Interviewer: The target is the reactive intermediate deaminase TdcF from Actinomycetes: MTITRTLTGDGLPTGFPFSLAAASNDTCFISGMPALGPDGAYVPGTFQEEAELAWRNIASIAAAAGYTTAEIIYVQCVVADIADYATLNDWWRQQFPDVTTAPARFTFQAAALPFGCKIEIQAVAARGH

The starting nanobody, numbered sequentially along its chain, is: EVQLVESGGGVVQPGGSLRLSCAASGFTFSNYFMSWVRQAPGKGPEWVSSIFSSGSRALYADSVKGRFTISRDNSKNTLYLQMNSLRPEDTALYYCAKEGFPPVSREDYSSQGTLVTVSS

The predicted pose of the binder on its target:
Amino acid sequence: MTITRTLTGDGLPTGFPFSLAAASNDTCFISGMPALGPDGAYVPGTFQEEAELAWRNIASIAAAAGYTTAEIIYVQCVVADIADYATLNDWWRQQFPDVTTAPARFTFQAAALPFGCKIEIQAVAARGH
Amino acid sequence: EVQLVESGGGVVQPGGSLRLSCAASGFTFSNYFMSWVRQAPGKGPEWVSSIFSSGSRALYADSVKGRFTISRDNSKNTLYLQMNSLRPEDTALYYCAKEGFPPVSREDYSSQGTLVTVSS
Repeated sequence: MTITRTLTGDGLPTGFPFSLAAASNDTCFISGMPALGPDGAYVPGTFQEEAELAWRNIASIAAAAGYTTAEIIYVQCVVADIADYATLNDWWRQQFPDVTTAPARFTFQAAALPFGCKIEIQAVAARGH
Repeated sequence: EVQLVESGGGVVQPGGSLRLSCAASGFTFSNYFMSWVRQAPGKGPEWVSSIFSSGSRALYADSVKGRFTISRDNSKNTLYLQMNSLRPEDTALYYCAKEGFPPVSREDYSSQGTLVTVSS
């Protein structure tokens, strides 16, 4: 069994002290991402804007690891304020309009998030979709 | 199936301008963050610019800031890239991407790109 690690990718920040993704067999764990621009700087915005950019970063890591967004089966949404849960669900319905193919999801409020961001998204991808 | 049809490429001299278009179908265009990516001969994909689903804000690679402008018309399901002050190093196949970088491409996604050649 081989563990494959993704350390870099086009349009992704570099220099993290962790792998962007690590895969074993048909399962790929993707690092949690806030709304970071390509230079690694936090891009503050509305909750929905931060979710969009955080998700773009997840999709880019998945692609660098050889996975499509359709192969993402699990998503963890860590929010700064649980009052944004309805807005999260509005954004989520836009991203995953077909519930029969949407990933499983876990959501909780953190005491603090890096950069003071509004949301950090973590994902797991798997083959067989 | 996601389909992205790029157009507007061509041959221009340095300092010239081109406007690229990307017609989208197979998904609700107005729900998605969209990007332009380019691939120069012999190189891997390079992110160029992205725009939020609302069209409110855009992000640019340092190499194109001040010269390129991304925009979208959600009523026409169309993404645009206005390219000014073109340089030979902008020569590449340009394609648009739904959300991520590099572009997601496989059985549920189709994009062929449009070629931009800046001859010195």

Designer: Every structure and binding outcome here is a computed prediction rather than a measurement.

Interviewer: Would the binder mutations G to A at position 100 and R to K at position 106 mature affinity?

Designer: No, predicted affinity erodes sharply. G100 grazes target R56 and A59, while binder R106 has no steady partner. The candidate cannot be placed reliably, and those sparse contacts don't explain why.

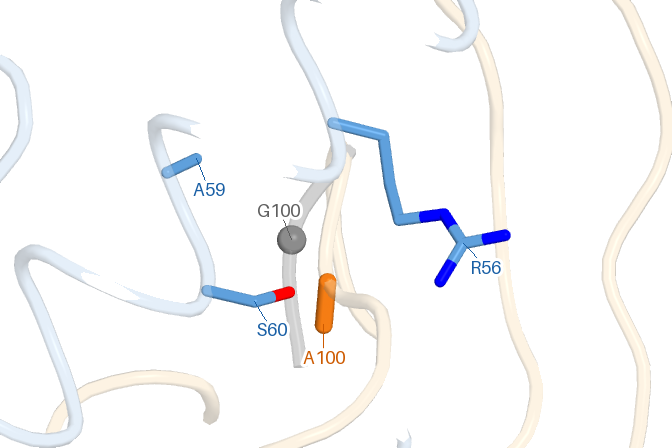
G to A at position 100 is overlaid on the template's pose, old residue gray, new orange, and target R56, A59 and S60 blue. Only one of the repeated predictions is pictured each time, with dashes for its possible hydrogen bonds; a bond that most other predictions lack is treated as absent in the text.

Interviewer: Tag F to Y at position 33 with G to L at position 100: better, worse or tie?

Designer: Far worse, with no dependable pose predicted. Binder F33 rests against target L53 and R56. An added hydroxyl there, or leucine's bulk at 100, could disturb the fit.

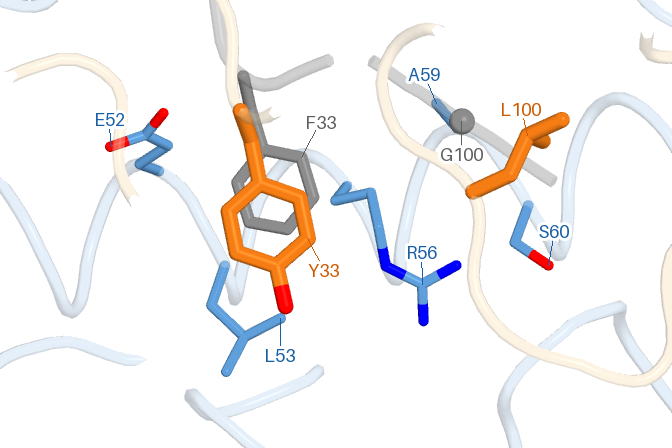
F to Y at position 33 and G to L at position 100 appear with target L53, R56 and A59.

Interviewer: Would you expect R to W at position 57 and G to L at position 100 to loosen the hold?

Designer: Yes, the modelled hold loosens greatly, leaving the placement uncertain. Binder R57 forms a salt bridge with target E49 and a hydrogen bond to P44's backbone. Tryptophan cannot replace that charge, but leucine may also contribute.

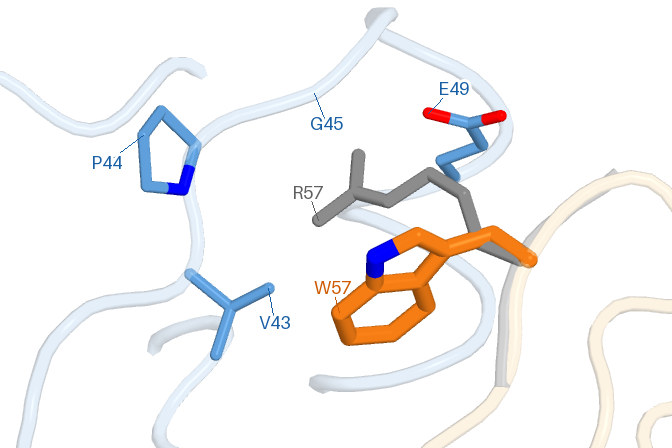
R to W at position 57 is overlaid on the template's pose near target P44 and E49.

Interviewer: Suppose someone swaps G to A at position 100 and S to P at position 105. Is that an upgrade?

Designer: No, a large predicted downgrade, without a trustworthy pose. Binder S105 has no lasting contact, though proline could restrict its loop. Alanine again adds a methyl near target R56 and A59.

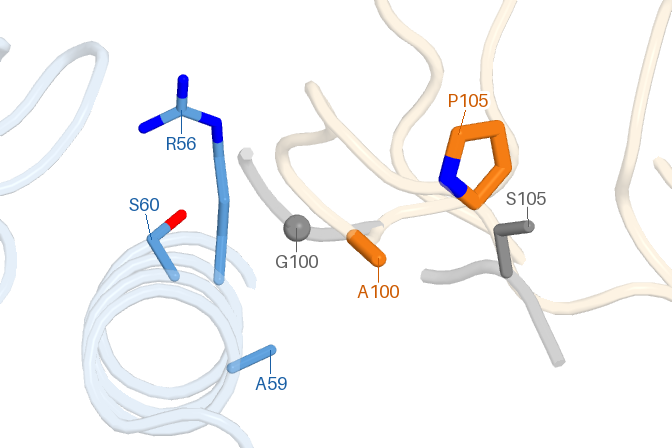
G to A at position 100 and S to P at position 105 appear with target R56, A59 and S60.

Interviewer: With L to H at position 59 and F to L at position 101, would the binder lose grip?

Designer: Yes, its predicted grip loosens severely, and no clear pose emerges. Binder L59 lies against target L53, and binder F101 against target D10, G11 and R56. A more polar histidine or a smaller leucine might weaken that packing.

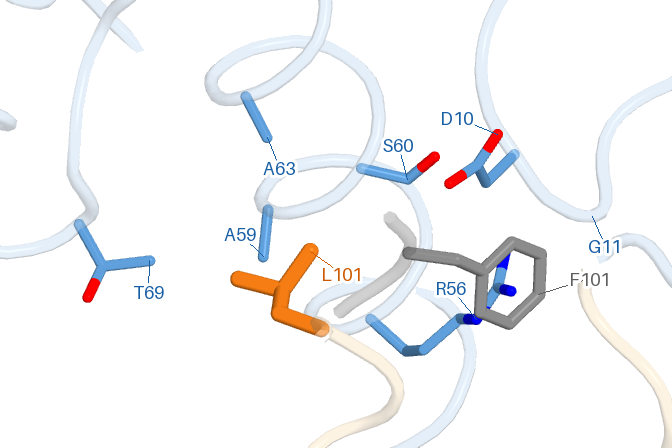
F to L at position 101 appears with target D10, G11 and R56.

Interviewer: Are Y to L at position 32 and F to E at position 52 likely to strengthen binding?

Designer: No, predicted binding is far weaker, with no reliable placement. Leucine lacks the hydroxyl that binder Y32 offers to target Q94's backbone. Binder F52 covers target E49, E52 and L53, where another carboxylate would plausibly be repelled.

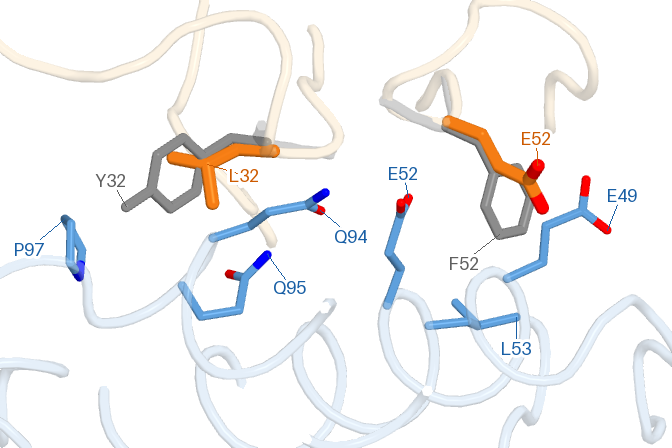
Y to L at position 32 and F to E at position 52 are overlaid on the template's pose near target E49, E52 and Q94.

Interviewer: Would R to V at position 57 with E to M at position 99 count as affinity maturation?

Designer: No, computed affinity falls steeply, and the pose is unresolved. Valine cannot reproduce arginine's bonds to target P44 and E49, and methionine is a poor substitute for the glutamate that hydrogen-bonds to target W55. Their separate costs are unknown.

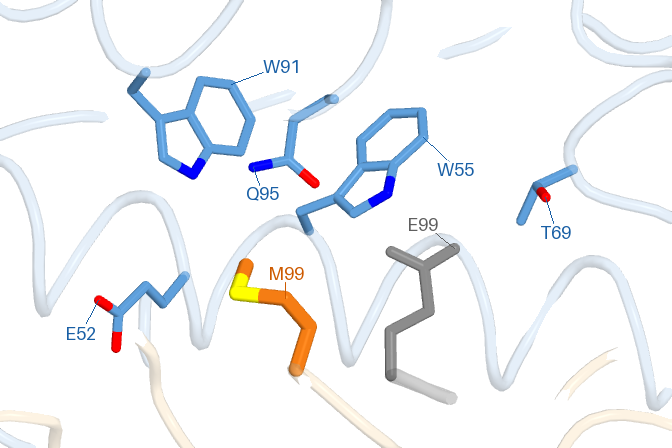
E to M at position 99 appears with target W55 and Q95.

Interviewer: Better, worse or tie for G to A at position 100 with E to S at position 107?

Designer: Far worse, with no convincing complex predicted. Binder E107 has no stable contact and G100 only skims the target, so contacts offer little explanation. Alanine always arrives with another mutation, which leaves its own effect unclear.

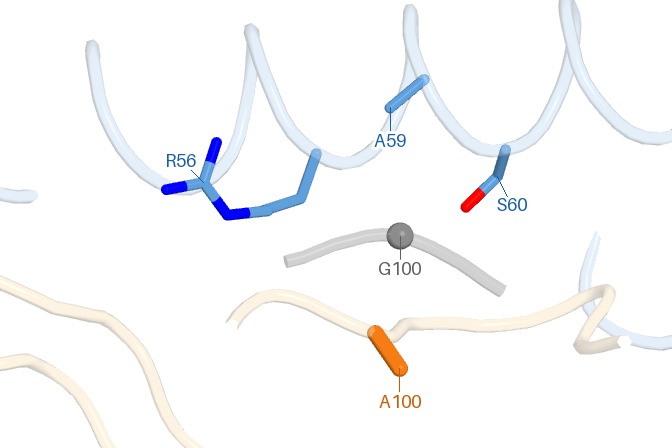
G to A at position 100 appears with target R56, A59 and S60.

Interviewer: Should S to K at position 53 and F to W at position 101 loosen the hold?

Designer: Yes, the expected hold is far looser, and the placement doubtful. Binder S53 hydrogen-bonds to target E52 through both backbone and side chain. Lysine may be too long for that arrangement despite its complementary charge, and tryptophan may crowd target D10, G11 and R56.

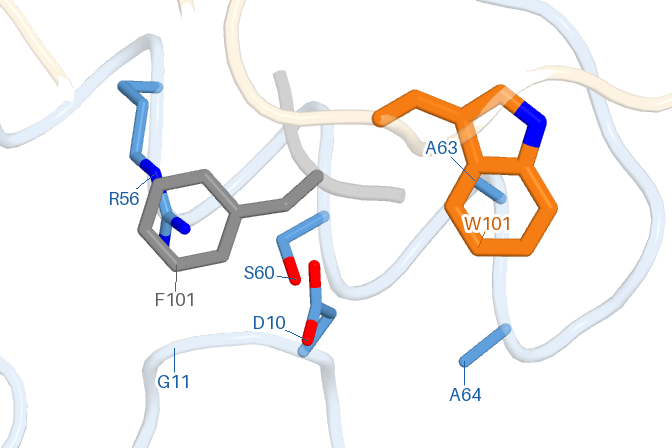
F to W at position 101 appears with target D10, G11 and R56.

Interviewer: Would S to K at position 53 with G to E at position 100 be an upgrade?

Designer: No, a major predicted downgrade, lacking a credible pose. The serine hydroxyl serving target E52 disappears again, while glutamate adds bulk and charge beside target R56 and A59.

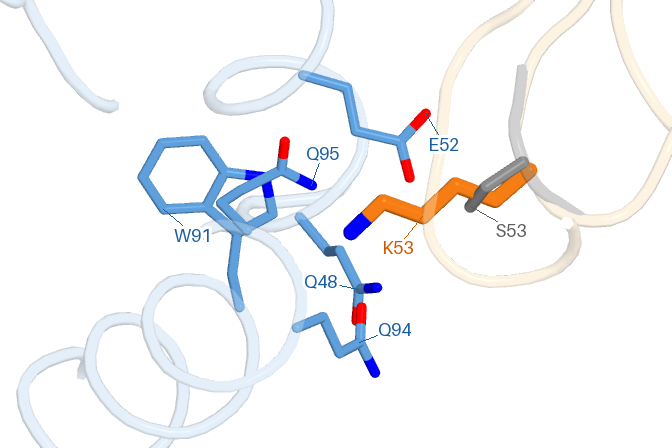
S to K at position 53 is overlaid on the template's pose near target Q48, E52 and Q94.

Interviewer: If a candidate has F to L at position 33 and R to N at position 57, does it lose grip?

Designer: No, its predicted grip tightens, and it becomes the template. Binder L33 sits against target E52 and R56, where phenylalanine meets L53 and R56. Binder N57 gives up the bonds to target P44 and E49, so those appear dispensable here. Leucine may fit this helix better, but either mutation could supply the gain.

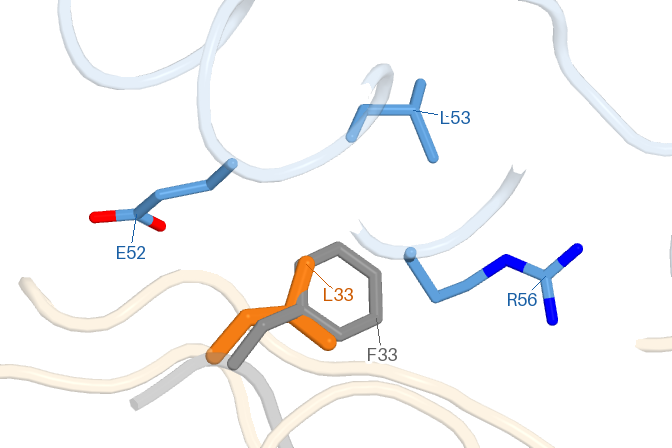
F to L at position 33 appears with target E52, L53 and R56.

Interviewer: Are L to K at position 33 and L to Y at position 59 likely to strengthen binding?

Designer: No, they are expected to weaken it greatly, leaving no settled pose. Lysine puts positive charge near target R56, and tyrosine may be too bulky against target L53.

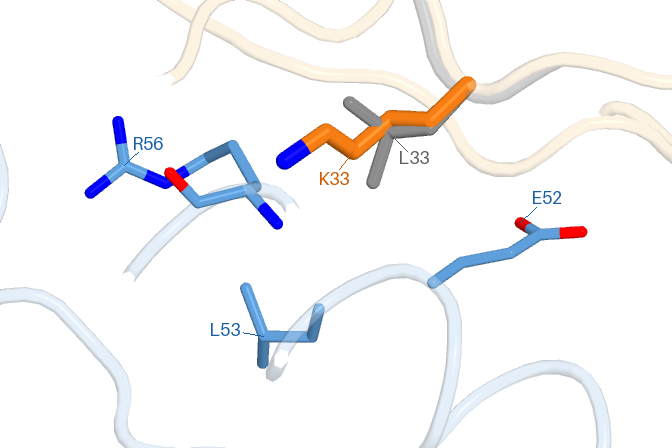
L to K at position 33 is overlaid on the template's pose near target E52, L53 and R56.

Interviewer: Do S to L at position 53 and R to I at position 106 mature affinity?

Designer: No, predicted affinity drops heavily, and the binder cannot be positioned with confidence. Binder R106 only brushes target A70 in this template, so losing serine's hydrogen bond to target E52 seems the likelier cause.

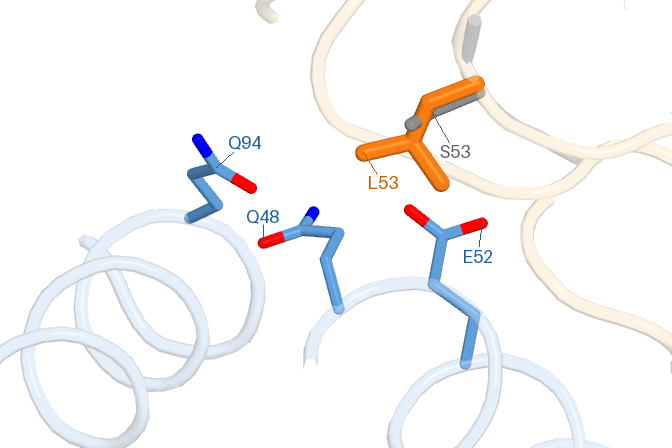
S to L at position 53 is overlaid on the template's pose near target Q48, E52 and Q94.

Interviewer: How would you tag G to A at position 100 with D to A at position 108: better, worse or tie?

Designer: Far better in the prediction, making this the template. Binder A100 now nestles against target A59 and S60. Elsewhere, binder N31 gains a hydrogen bond to target Q94's backbone, and binder P103 settles onto target A63 and G66.

Position 108 has no steady contact before or after. Since the earlier A100 candidates fare badly, I infer that context matters: removing aspartate, or already having L33 and N57, may let the loop seat the methyl against the helix.

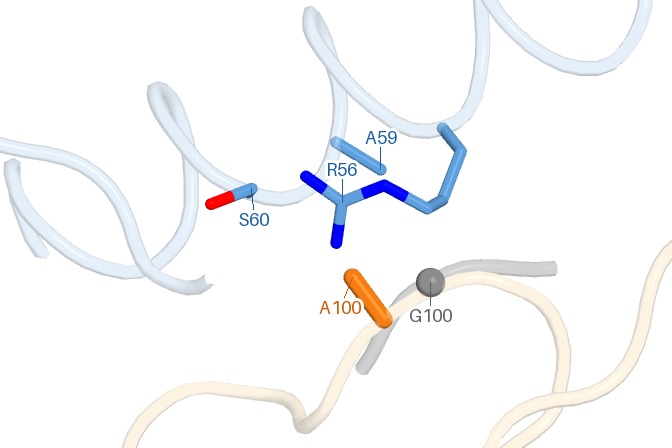
G to A at position 100 appears with target R56, A59 and S60.

Interviewer: Would you expect F to R at position 52 and R to T at position 106 to loosen the hold?

Designer: Yes, drastically, with no secure pose predicted. In this template, binder R106 forms a salt bridge with target E71, hydrogen-bonds to G66's backbone and lies against R127 despite their like charges. Threonine lacks that reach and charge. The ring covering target E49, E52 and L53 also disappears.

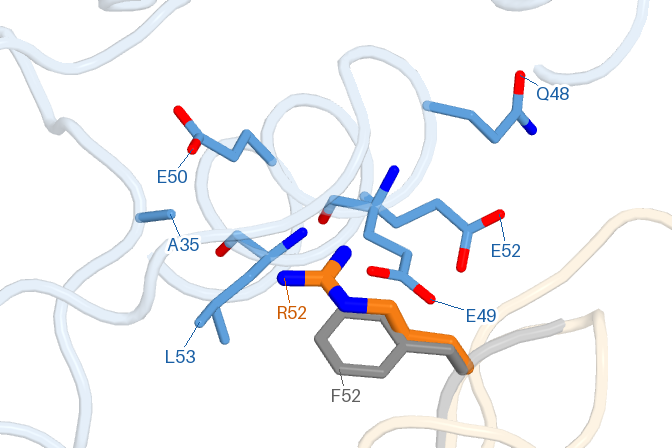
F to R at position 52 is overlaid on the template's pose near target E49, E52 and L53.

Interviewer: Suppose the mutations are P to I at position 102 and R to Y at position 106. An upgrade?

Designer: No, a predicted downgrade. Binder I102, like the proline, only brushes the target around A63. Binder Y106 rests on target G66 but loses arginine's salt bridge and hydrogen bond. Binder P103's packing on target A63 and G66 also goes, as does binder S56's hydrogen bond to target E49, suggesting a wider shift.

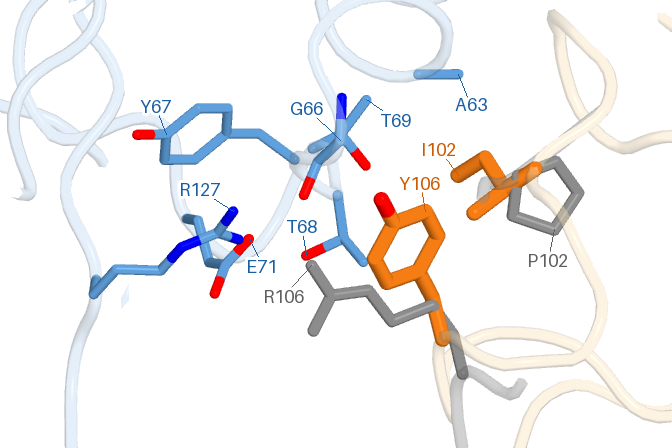
P to I at position 102 and R to Y at position 106 appear with target A63, G66 and E71.

Interviewer: Is F to K at position 52 with R to T at position 106 likely to strengthen binding?

Designer: No, modelled binding is far weaker, with the pose undetermined. Lysine might seem suited to target E49 and E52, but it sacrifices aromatic packing, while threonine cannot form the salt bridge to target E71. Either loss could be responsible.

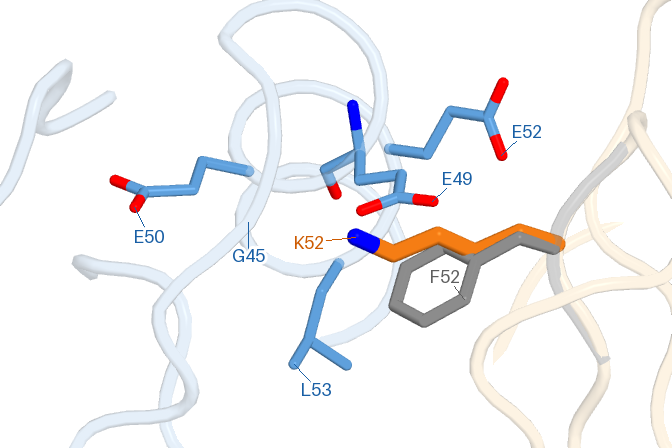
F to K at position 52 is overlaid on the template's pose near target E49, E52 and L53.

Interviewer: Which design is best overall?

Designer: The template carrying L33, N57, A100 and A108, which has a confidently modelled interface and is predicted to bind far better than the start: EVQLVESGGGVVQPGGSLRLSCAASGFTFSNYLMSWVRQAPGKGPEWVSSIFSSGSNALYADSVKGRFTISRDNSKNTLYLQMNSLRPEDTALYYCAKEAFPPVSREAYSSQGTLVTVSS

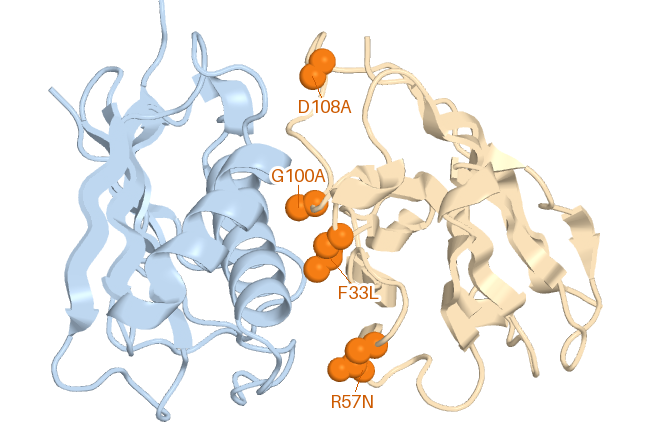
The final complex shows the target in pale blue and the binder in pale orange, with side chains that differ from the start as orange spheres.

Interviewer: What does this target want from a binder?

Designer: The predictions favor hydrophobic packing along the target helix that carries E49 through A63, from binder L33, F52, L59, a small A100 and P103. Binder W47 covers target D10, G11 and P38. Around these they favor polar partners: small hydroxyls at binder S53 and S56 for target E52 and E49, binder N31 and Y32 for target Q94's backbone, binder E99 for target Q95, and a long, positive R106 for target E71.

They disfavor candidates with charge at binder positions 33 or 52, bulky residues at 53 or 100, or replacements for R106. All these mutations come in pairs, so individual preferences remain inferences, and A100 is favored only alongside L33, N57 and A108.